The ESX-1 secretion-associated protein from Gordonia presents a long helical surface on which leucines, valines and aromatic rings lie among serines, aspartates and arginines. A binder must fit this mixed surface well enough to repay the cost of stripping water from its polar groups. The candidate is a 93-residue minibinder with three helices. Nothing here is measured: structures and outcomes alike are computed predictions.

Target sequence: MADAEVDPSALREYSVAVDDASGAVSRSRLPDGFHDLAACMPGSSTAYASNTSVPVLRGALDDLADYYSDLSSAVRNAAGEFEGTDDDIAAKLRGVLESK

Starting binder: MSKILKELEDELFDLIGKFIDSKHSGGNHDRIDKLYKEIIRLLIAILKYILKELEFPPPFNGDGSGSKHDKKKELEKIIDQLEDRLKDYDIED

Computed backbone of the complex, before any changes:
Amino acid sequence: MADAEVDPSALREYSVAVDDASGAVSRSRLPDGFHDLAACMPGSSTAYASNTSVPVLRGALDDLADYYSDLSSAVRNAAGEFEGTDDDIAAKLRGVLESK
Amino acid sequence: MSKILKELEDELFDLIGKFIDSKHSGGNHDRIDKLYKEIIRLLIAILKYILKELEFPPPFNGDGSGSKHDKKKELEKIIDQLEDRLKDYDIED
């Protein structure tokens, strides 16, 4: 309990790491890999399944990237507000970090 | 998170490269079949990983989760399709 103090510098580092993860998800070549796989095996049922996965996978990765970008922004904004020293804000940020 | 994603990407493209090389070198059907099964298993593992990541983050504002729910259901359906394909493939000789 008492060891759950929030450190704005740690929150900013977490925000950067989450933003980096968002960028990596956004630039992921997994959908390209699924597409290339389907192209290597034309006419197979596996190629069909792999190809039909592509638009769903692209959408899911975009959603994850957007979610992580929003999380990064929220943590960064809260870190800035916490530097102004507000115990209520610190308690809310603690809940986010602990759910990780 | 980004490290795991990168590892899955690298493994996927490595298997694709091996599959292409096996076809170019005139590899026998048993080797190509084994690569095929490995690829299907990797596709399933990747989709399950993405599905798990979609479950993880709680919503901050509370009204954005509906879109992720729909994509989660679509991924589950595709995973089922690939698992069925793997079962069918294992039955075929």
């Amino acid at each position: 309990m008492a060891d759950a103090e929030v450190d704005p510098s740690a929150l900013r580092e977490y925000s950067v790491a989450v933003d980096d993860a968002s960028g990596a998800v956004s630039r992921s070549r997994l959908p390209d890999g699924f597409h290339d796989l389907a192209a290597c095996m034309p006419g197979s049922s596996t190629a069909y399944a792999s190809n039909t996965s592509v638009p769903v996978l692209r959408g899911a990765l975009d959603d994850l990237a957007d979610y992580y970008s929003d999380l990064s922004s929220a943590v960064r904004n809260a870190a800035g507000e916490f530097e102004g020293t507000d115990d209520d804000i610190a308690a809310k940020l603690r809940g986010v970090l602990e759910s990780k | 998170m980004s490290k795991i994603l990168k590892e899955l990407e690298d493994e996927l493209f490595d298997l694709i490269g091996k599959f292409i090389d096996s076809k170019h070198s005139g590899g026998n059907h048993d080797r190509i079949d084994k690569l095929y099964k490995e690829i299907i298993r990797l596709l399933i593992a990747i989709l399950k990983y993405i599905l798990k990541e979609l479950e993880f983050p709680p919503p901050f504002n509370g009204d954005g989760s509906g879109s992720k729910h729909d994509k989660k259901k679509e991924l589950e359906k595709i995973i089922d399709q690939l698992e069925d394909r793997l079962k069918d493939y294992d039955i075929e000789d």

Each mutant is made from, and compared with, the best design so far, called the template. Substitutions are always in the binder.

## Mutant 1

Problem: Binder loop residue Pro58 makes a backbone hydrogen bond to target Tyr67. Does P58I make the binder stickier in the prediction?

Solution: No, it is predicted to be about equally sticky, and the template stays. Ile58 only grazes target Lys100, and binder Phe60 leaves target Leu71. These loop contacts apparently contribute little in the starting pose.

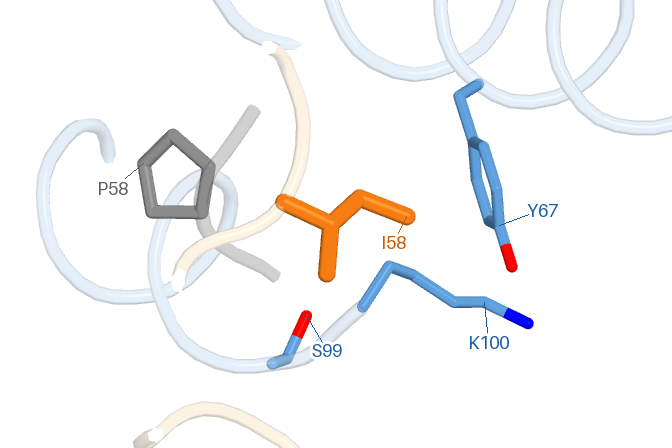
P58I is shown with target Tyr67, Ser99 and Lys100, with the old side chain gray, the new one orange and target residues blue. These views use one predicted model apiece and draw its polar contacts as dashes; the description keeps to bonds found in a majority of the models.

## Mutant 2

Problem: Binder Leu8, in helix 1, brushes target Leu30, while Leu82, in helix 3, rests on target Ala49. Is L8I+L82A predicted to be affinity-enhancing, affinity-reducing or affinity-neutral?

Solution: Affinity-reducing in the prediction, so it is dropped. The mutant cannot be placed confidently on the target. Alanine may be too short to fill the leucine's space, but neither substitution is tested alone.

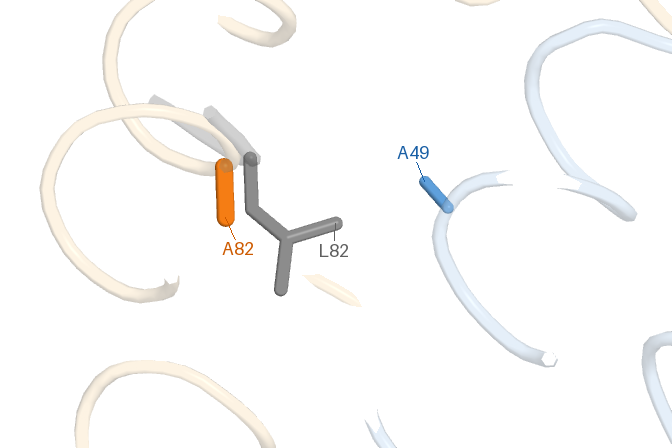
L82A is shown with target Ala49.

## Mutant 3

Problem: Binder Leu54, in helix 2, contacts target Leu64, and the binder's loop residue Ser65 has no regular partner. If L54V+S65L were made, would you expect a stronger or weaker binder?

Solution: Stronger, as modelled, and this becomes the template. The binder shifts, with Val54 meeting target Tyr68 through packing and a backbone hydrogen bond, and Leu65 reaching target Leu93 and Leu97. Binder Phe56 gains target Tyr14, although the salt bridge from binder Lys71 to target Asp63 is lost. Added nonpolar burial plausibly helps, with the credit belonging to the pair.

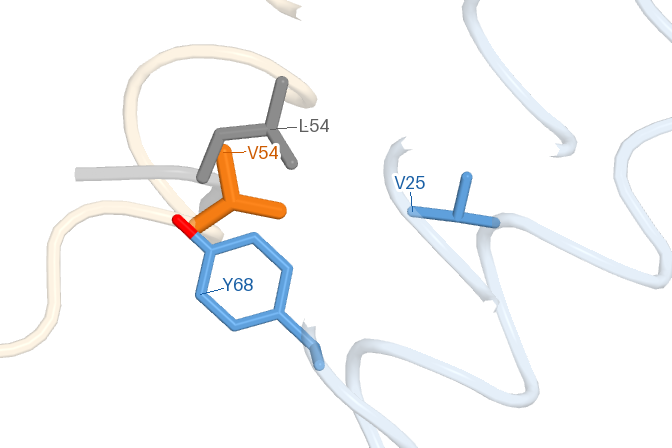
L54V is shown with target Val25 and Tyr68, the old binder overlaid on the new pose.

## Mutant 4

Problem: Binder Glu53, in helix 2, lies just within reach of target Ala21. Is E53F expected to make the binder stickier?

Solution: No, it is predicted to be less sticky and is discarded. No reliable pose emerges, so contacts cannot explain the loss. Perhaps this position is too exposed to suit an oily ring.

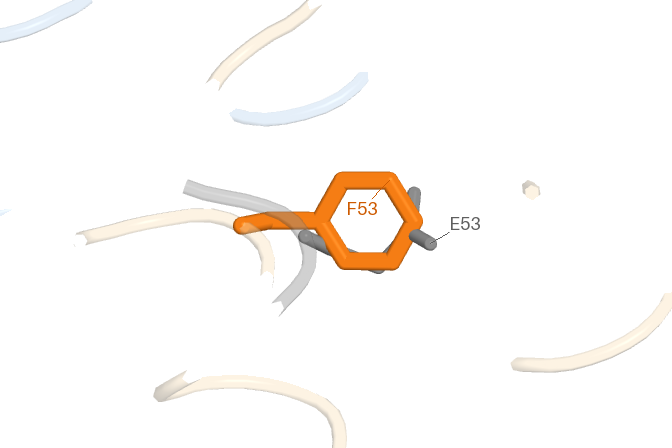
E53F is shown overlaid on the earlier pose, with no target residue near enough to draw.

## Mutant 5

Problem: Binder Phe13, in helix 1, lies across target Arg29, Asp32 and Gly33. How would you categorise the predicted effect of F13P: affinity-enhancing, affinity-reducing or affinity-neutral?

Solution: Strongly affinity-reducing, as computed, and the template stays. The binder's placement becomes uncertain. Proline removes the ring and lacks the amide hydrogen that helical bonding requires, so it probably damages both the contact and the helix.

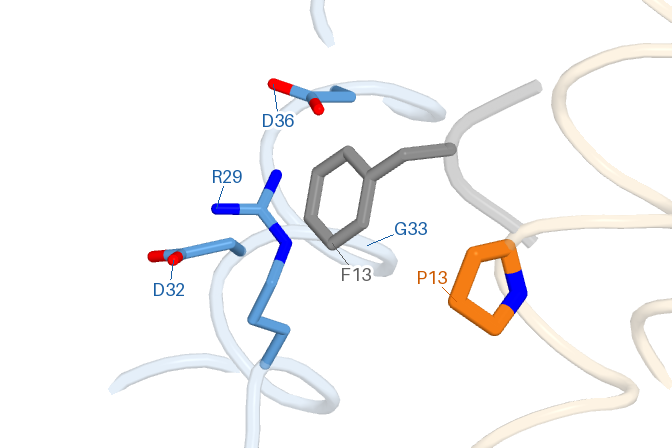
F13P is shown with target Arg29, Asp32, Gly33 and Asp36.

## Mutant 6

Problem: Binder Ile50, in helix 2, touches target Leu61, and Lys68, in helix 3, touches target Tyr67. Would you expect I50T+K68R to give a stronger or weaker binder?

Solution: Much weaker in the prediction, so neither is kept. There is no dependable pose to inspect. Arginine preserves the charge, whereas threonine brings a hydroxyl to a nonpolar contact, making I50T the likelier but unproven cause.

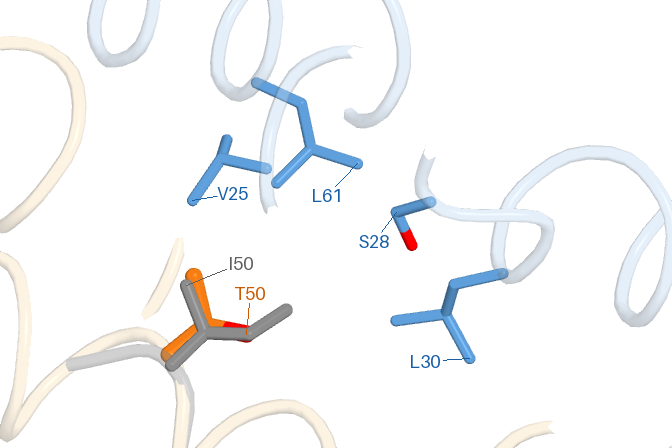
I50T is shown overlaid on the earlier pose, with target Val25, Ser28, Leu30 and Leu61.

## Mutant 7

Problem: Binder Lys68 leans on target Tyr67 from the start of helix 3. Does K68P make the modelled binder stickier?

Solution: Yes, it is predicted to be stickier and becomes the template. Pro68 touches target Tyr67 and Tyr68, and binder Ser2 gains a hydrogen bond to target Arg27, while some loop contacts disappear. Proline is often tolerated in a helix's first turn, and its ring probably suits the neighbouring aromatic faces.

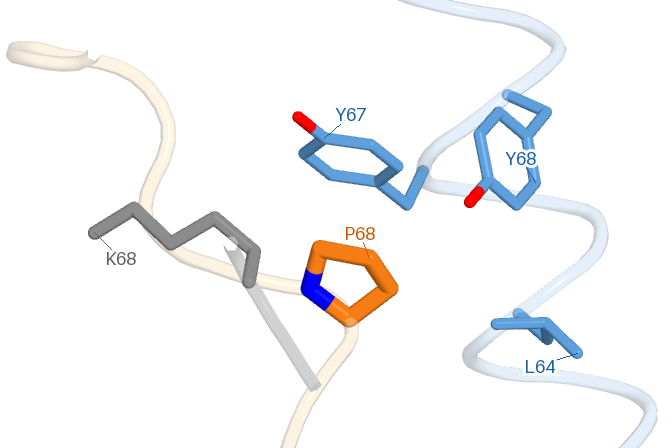
K68P is shown with target Leu64, Tyr67 and Tyr68, the old binder overlaid on the new pose.

## Mutant 8

Problem: Binder loop residue Asn61 skims target Arg94. Binder Lys71, in helix 3, contacts target Leu64 and again forms a salt bridge with target Asp63. Is N61T+K71S predicted to be affinity-enhancing, affinity-reducing or affinity-neutral?

Solution: Affinity-enhancing, as modelled, and both enter the template. Thr61 has no consistent partner, while Ser71 sits against target Ala60 and Leu64. A smaller side chain may let the helices nest better, though the two substitutions are not separated. The salt bridge appears dispensable.

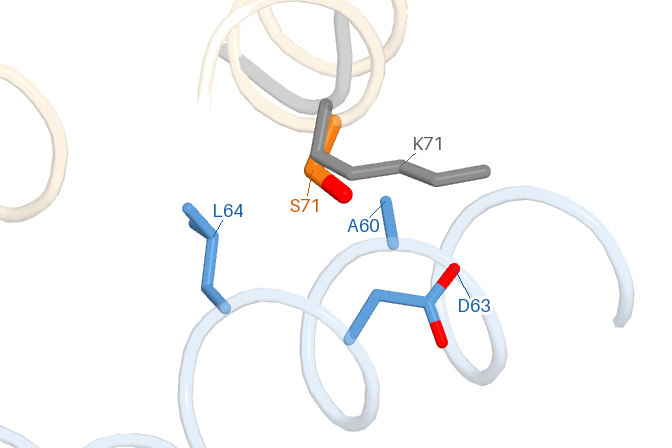
K71S is shown with target Ala60, Asp63 and Leu64.

## Mutant 9

Problem: Binder Leu43, in helix 2, presses against target Phe34. If L43Q were made, would you predict a stronger or weaker binder?

Solution: Far weaker, by prediction, so leucine stays. Gln43 touches target Phe34 and Leu37, but the binder shifts and helix 1 rearranges its contacts. Burying an amide among hydrocarbon side chains probably costs hydrogen bonds to water without replacing them.

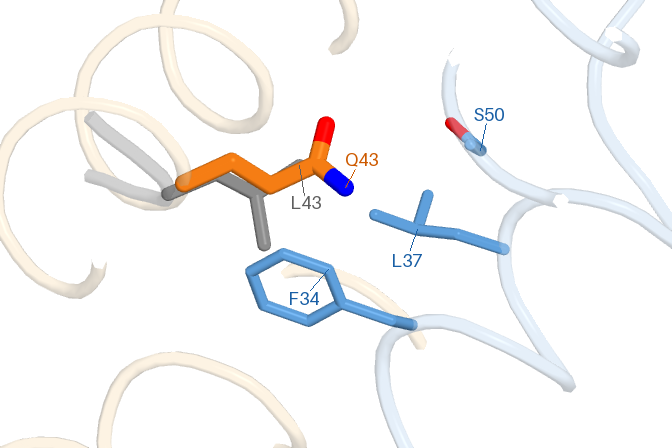
L43Q is shown with target Phe34, Leu37 and Ser50, the old binder overlaid on the new pose.

## Mutant 10

Problem: Binder Leu82, in helix 3, now contacts target Phe34. Is L82F predicted to make the binder stickier?

Solution: Yes, stickier as computed, and it is carried forward. Phe82 keeps target Phe34 and adds target Ala49 and Ser50, while nearby binder Ile78 gains target Ser53. The larger ring likely fills space that leucine leaves open, consistent with the setback when alanine occupies this position in L8I+L82A.

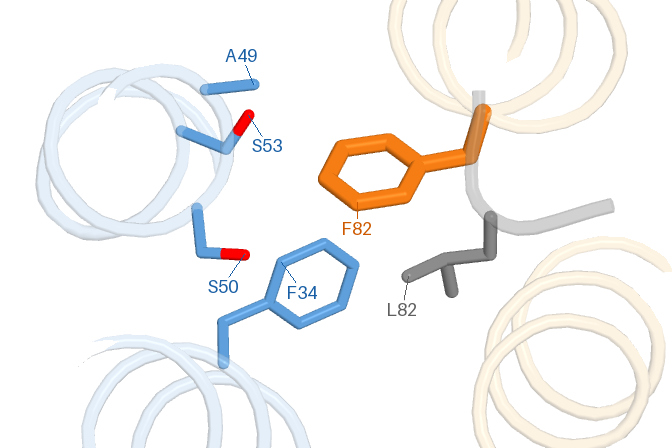
L82F is shown with target Phe34, Ala49, Ser50 and Ser53.

## Mutant 11

Problem: Binder Ser2, in helix 1, hydrogen-bonds to target Arg27. Binder Arg85, in helix 3, hydrogen-bonds to target Ser45 and touches target Ala49. Would you expect S2I+R85E to be affinity-enhancing, affinity-reducing or affinity-neutral?

Solution: Sharply affinity-reducing in the prediction, and both are dropped. Ile2 trades its hydrogen bond for packing against target Asp20, Ala21 and Ala24, while Glu85 retains only target Ser45. The pose moves, breaking the bond from binder Val54 to target Tyr68. Either the lost hydroxyl or the reversed charge could be responsible.

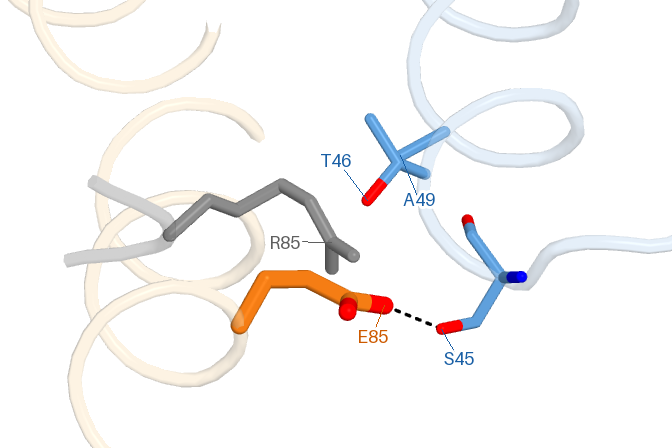
R85E is shown with target Ser45, Thr46 and Ala49.

## Mutant 12

Problem: In binder helix 1, Ser2 bonds to target Arg27, and Phe13 covers target Arg29, Asp32 and Gly33. Would you predict a stronger or weaker binder from S2A+F13W?

Solution: Much weaker, as modelled, leaving the template unchanged. Ala2 touches target Ala24 and loses the hydrogen bond, while Trp13 keeps the old partners and adds target Asp36. Both mutants that replace binder Ser2 fare badly, hinting that its hydroxyl matters, but tryptophan's bulk could also be at fault.

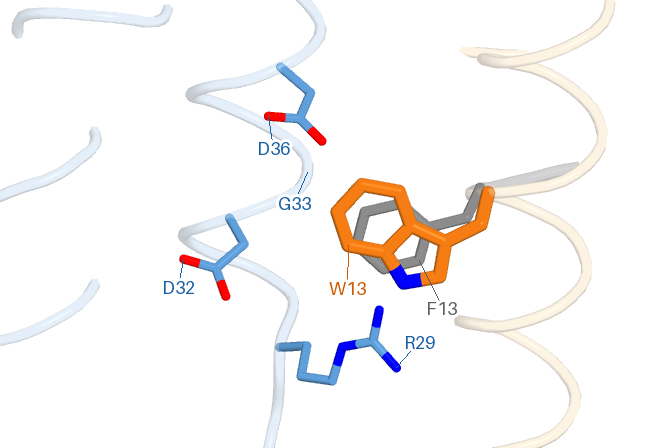
F13W is shown with target Arg29, Asp32, Gly33 and Asp36.

## Mutant 13

Problem: Binder Ile78, in helix 3, nestles among target Phe34, Ser53 and Leu57. Does I78K make the binder stickier in the prediction?

Solution: No, it is predicted to be far less sticky, and isoleucine stays. Lys78 hydrogen-bonds to target Ser53 and runs along target Val56 and Leu57, but loses target Phe34. The new bond probably cannot repay the cost of putting a charge in a largely oily site.

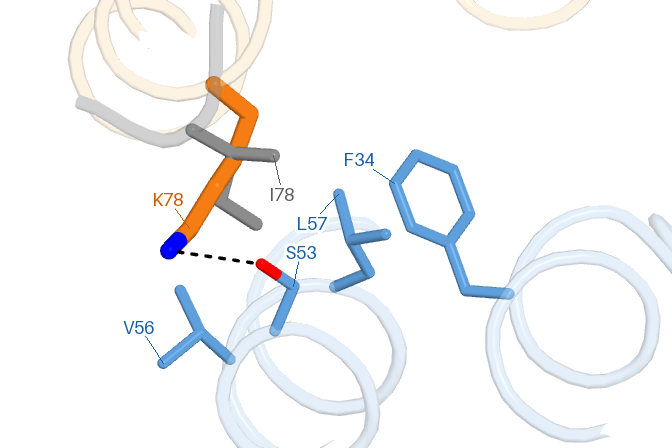
I78K is shown with target Phe34, Ser53, Val56 and Leu57.

## Mutant 14

Problem: In the binder's long loop, Pro57 makes a backbone hydrogen bond to target Tyr14, and Phe60 covers target Ala74 and Val75. How would you categorise the predicted effect of P57V+F60A: affinity-enhancing, affinity-reducing or affinity-neutral?

Solution: Heavily affinity-reducing, as computed, so the pair is discarded. Val57 moves to target Tyr67, Ala60 makes no lasting contact, and binder Phe56 loses target Ala17 and Ala21. Removing both a rigid residue and an aromatic anchor likely unsettles the loop.

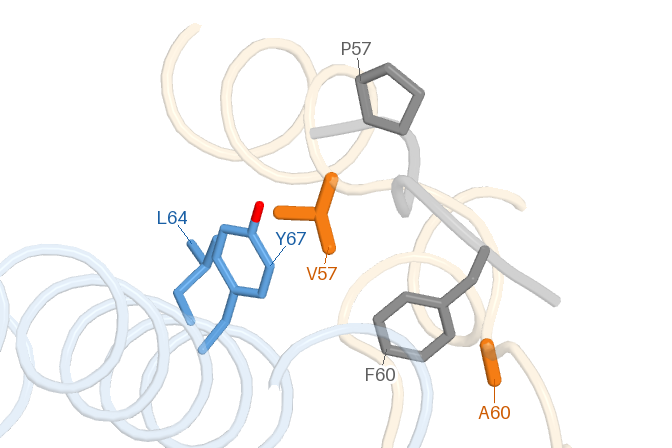
P57V+F60A is shown with target Leu64 and Tyr67, the old binder overlaid on the new pose.

## Mutant 15

Problem: Binder Tyr36, in helix 2, touches target Met41 and Thr46, hydrogen-bonding to the latter. Binder His69, in helix 3, has no stable partner. If Y36H+H69P were made, would you expect a stronger or weaker binder?

Solution: Far weaker in the prediction, and the template stands. His36 keeps the same contacts and Pro69 gains none, so contacts explain little. Histidine may bury less favorably, or a second consecutive proline may distort helix 3.

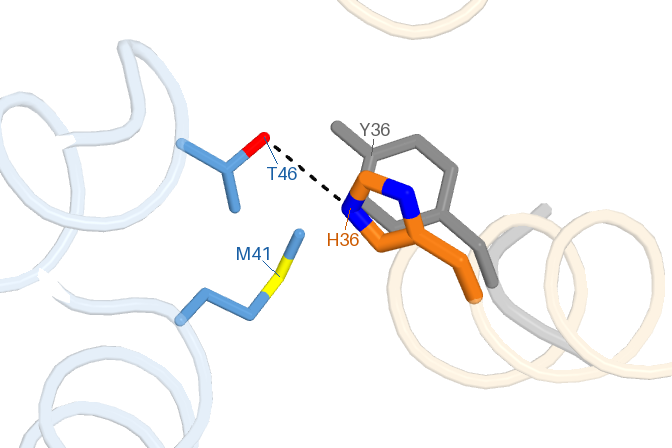
Y36H is shown with target Met41 and Thr46.

## Mutant 16

Problem: Binder Leu5, in helix 1, rests on target Ala24, and binder Tyr36 meets target Met41 and Thr46. Is L5M+Y36H expected to make the binder stickier?

Solution: No, much less sticky as modelled, and neither is kept. His36 again holds its partners, but Met5 makes only glancing contacts, the pose shifts, and binder Lys23 loses its hydrogen bond to the backbone of target Cys40. Two poor mutants share Y36H, which casts suspicion on it without isolating it.

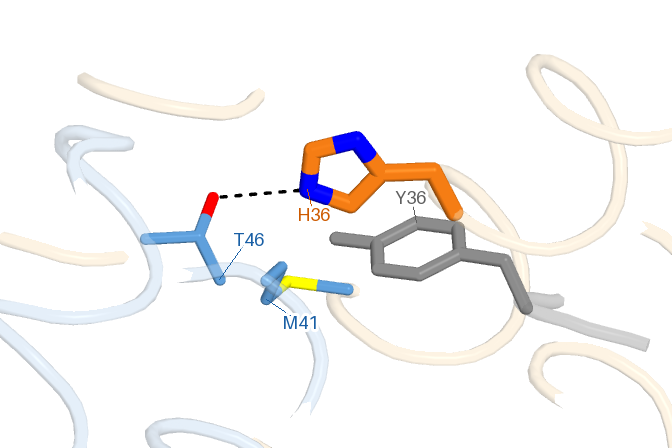
Y36H is shown beside target Met41 and Thr46.

## Mutant 17

Problem: Binder Ile50, in helix 2, contacts target Leu61, and Ile78, in helix 3, contacts target Phe34, Ser53 and Leu57. Is I50V+I78K predicted to be affinity-enhancing, affinity-reducing or affinity-neutral?

Solution: Strongly affinity-reducing, by prediction, so the template stays. In a shifted pose, Val50 meets target Leu57, while Lys78 hydrogen-bonds to target Thr52 and touches target Ser53. I78K alone is already very damaging and probably suffices to explain this, leaving valine's own effect unknown.

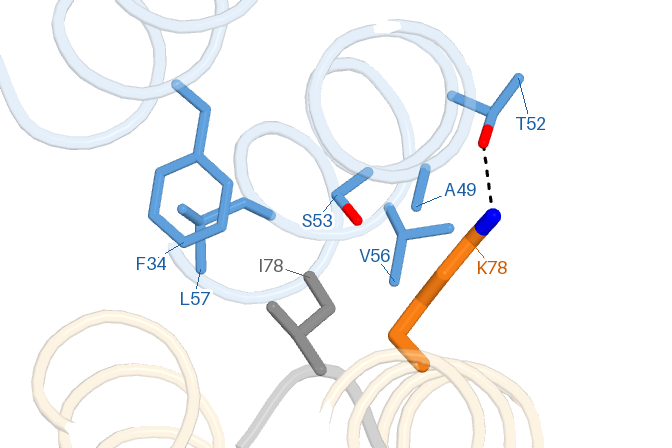
I78K is shown with target Phe34, Ala49, Thr52, Ser53, Val56 and Leu57.

## The resulting design

The best design overall is mutant 10, carrying L54V+N61T+S65L+K68P+K71S+L82F. It is predicted to bind far better than the starting design, and its modelled interface is confident.

Final binder: MSKILKELEDELFDLIGKFIDSKHSGGNHDRIDKLYKEIIRLLIAILKYILKEVEFPPPFTGDGLGSPHDSKKELEKIIDQFEDRLKDYDIED

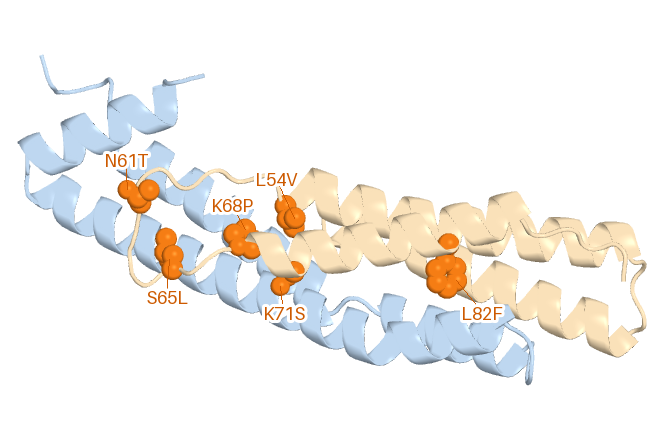
The final complex shows the target in pale blue and the binder in pale orange, with substituted side chains as orange spheres.

## What this target wants

The predictions favor a hydrophobic centre. Binder Leu43, Ile78 and Phe82 surround target Phe34, and binder Ile50 meets target Leu61. Aliphatic side chains suit binder positions 43, 50 and 78, while phenylalanine outperforms leucine at 82.

Near target Leu64, Tyr67 and Tyr68, the predictions favor compact binder residues: Pro68 and, on evidence from paired substitutions, Val54 and Ser71. The binder loop adds nonpolar cover through Phe56, Phe60 and Leu65, probably braced by Pro57. Elsewhere, the favored binder keeps Phe13 over target Gly33 and hydrogen bonds from its Ser2, Tyr36 and Arg85, although those three are never changed alone.

The predictions argue against polar or charged groups in the hydrophobic centre, proline in the middle of a helix, and stripping the loop of its anchors. An added contact or hydrogen bond is no guarantee of improvement when the side chain is chemically ill suited to its surroundings.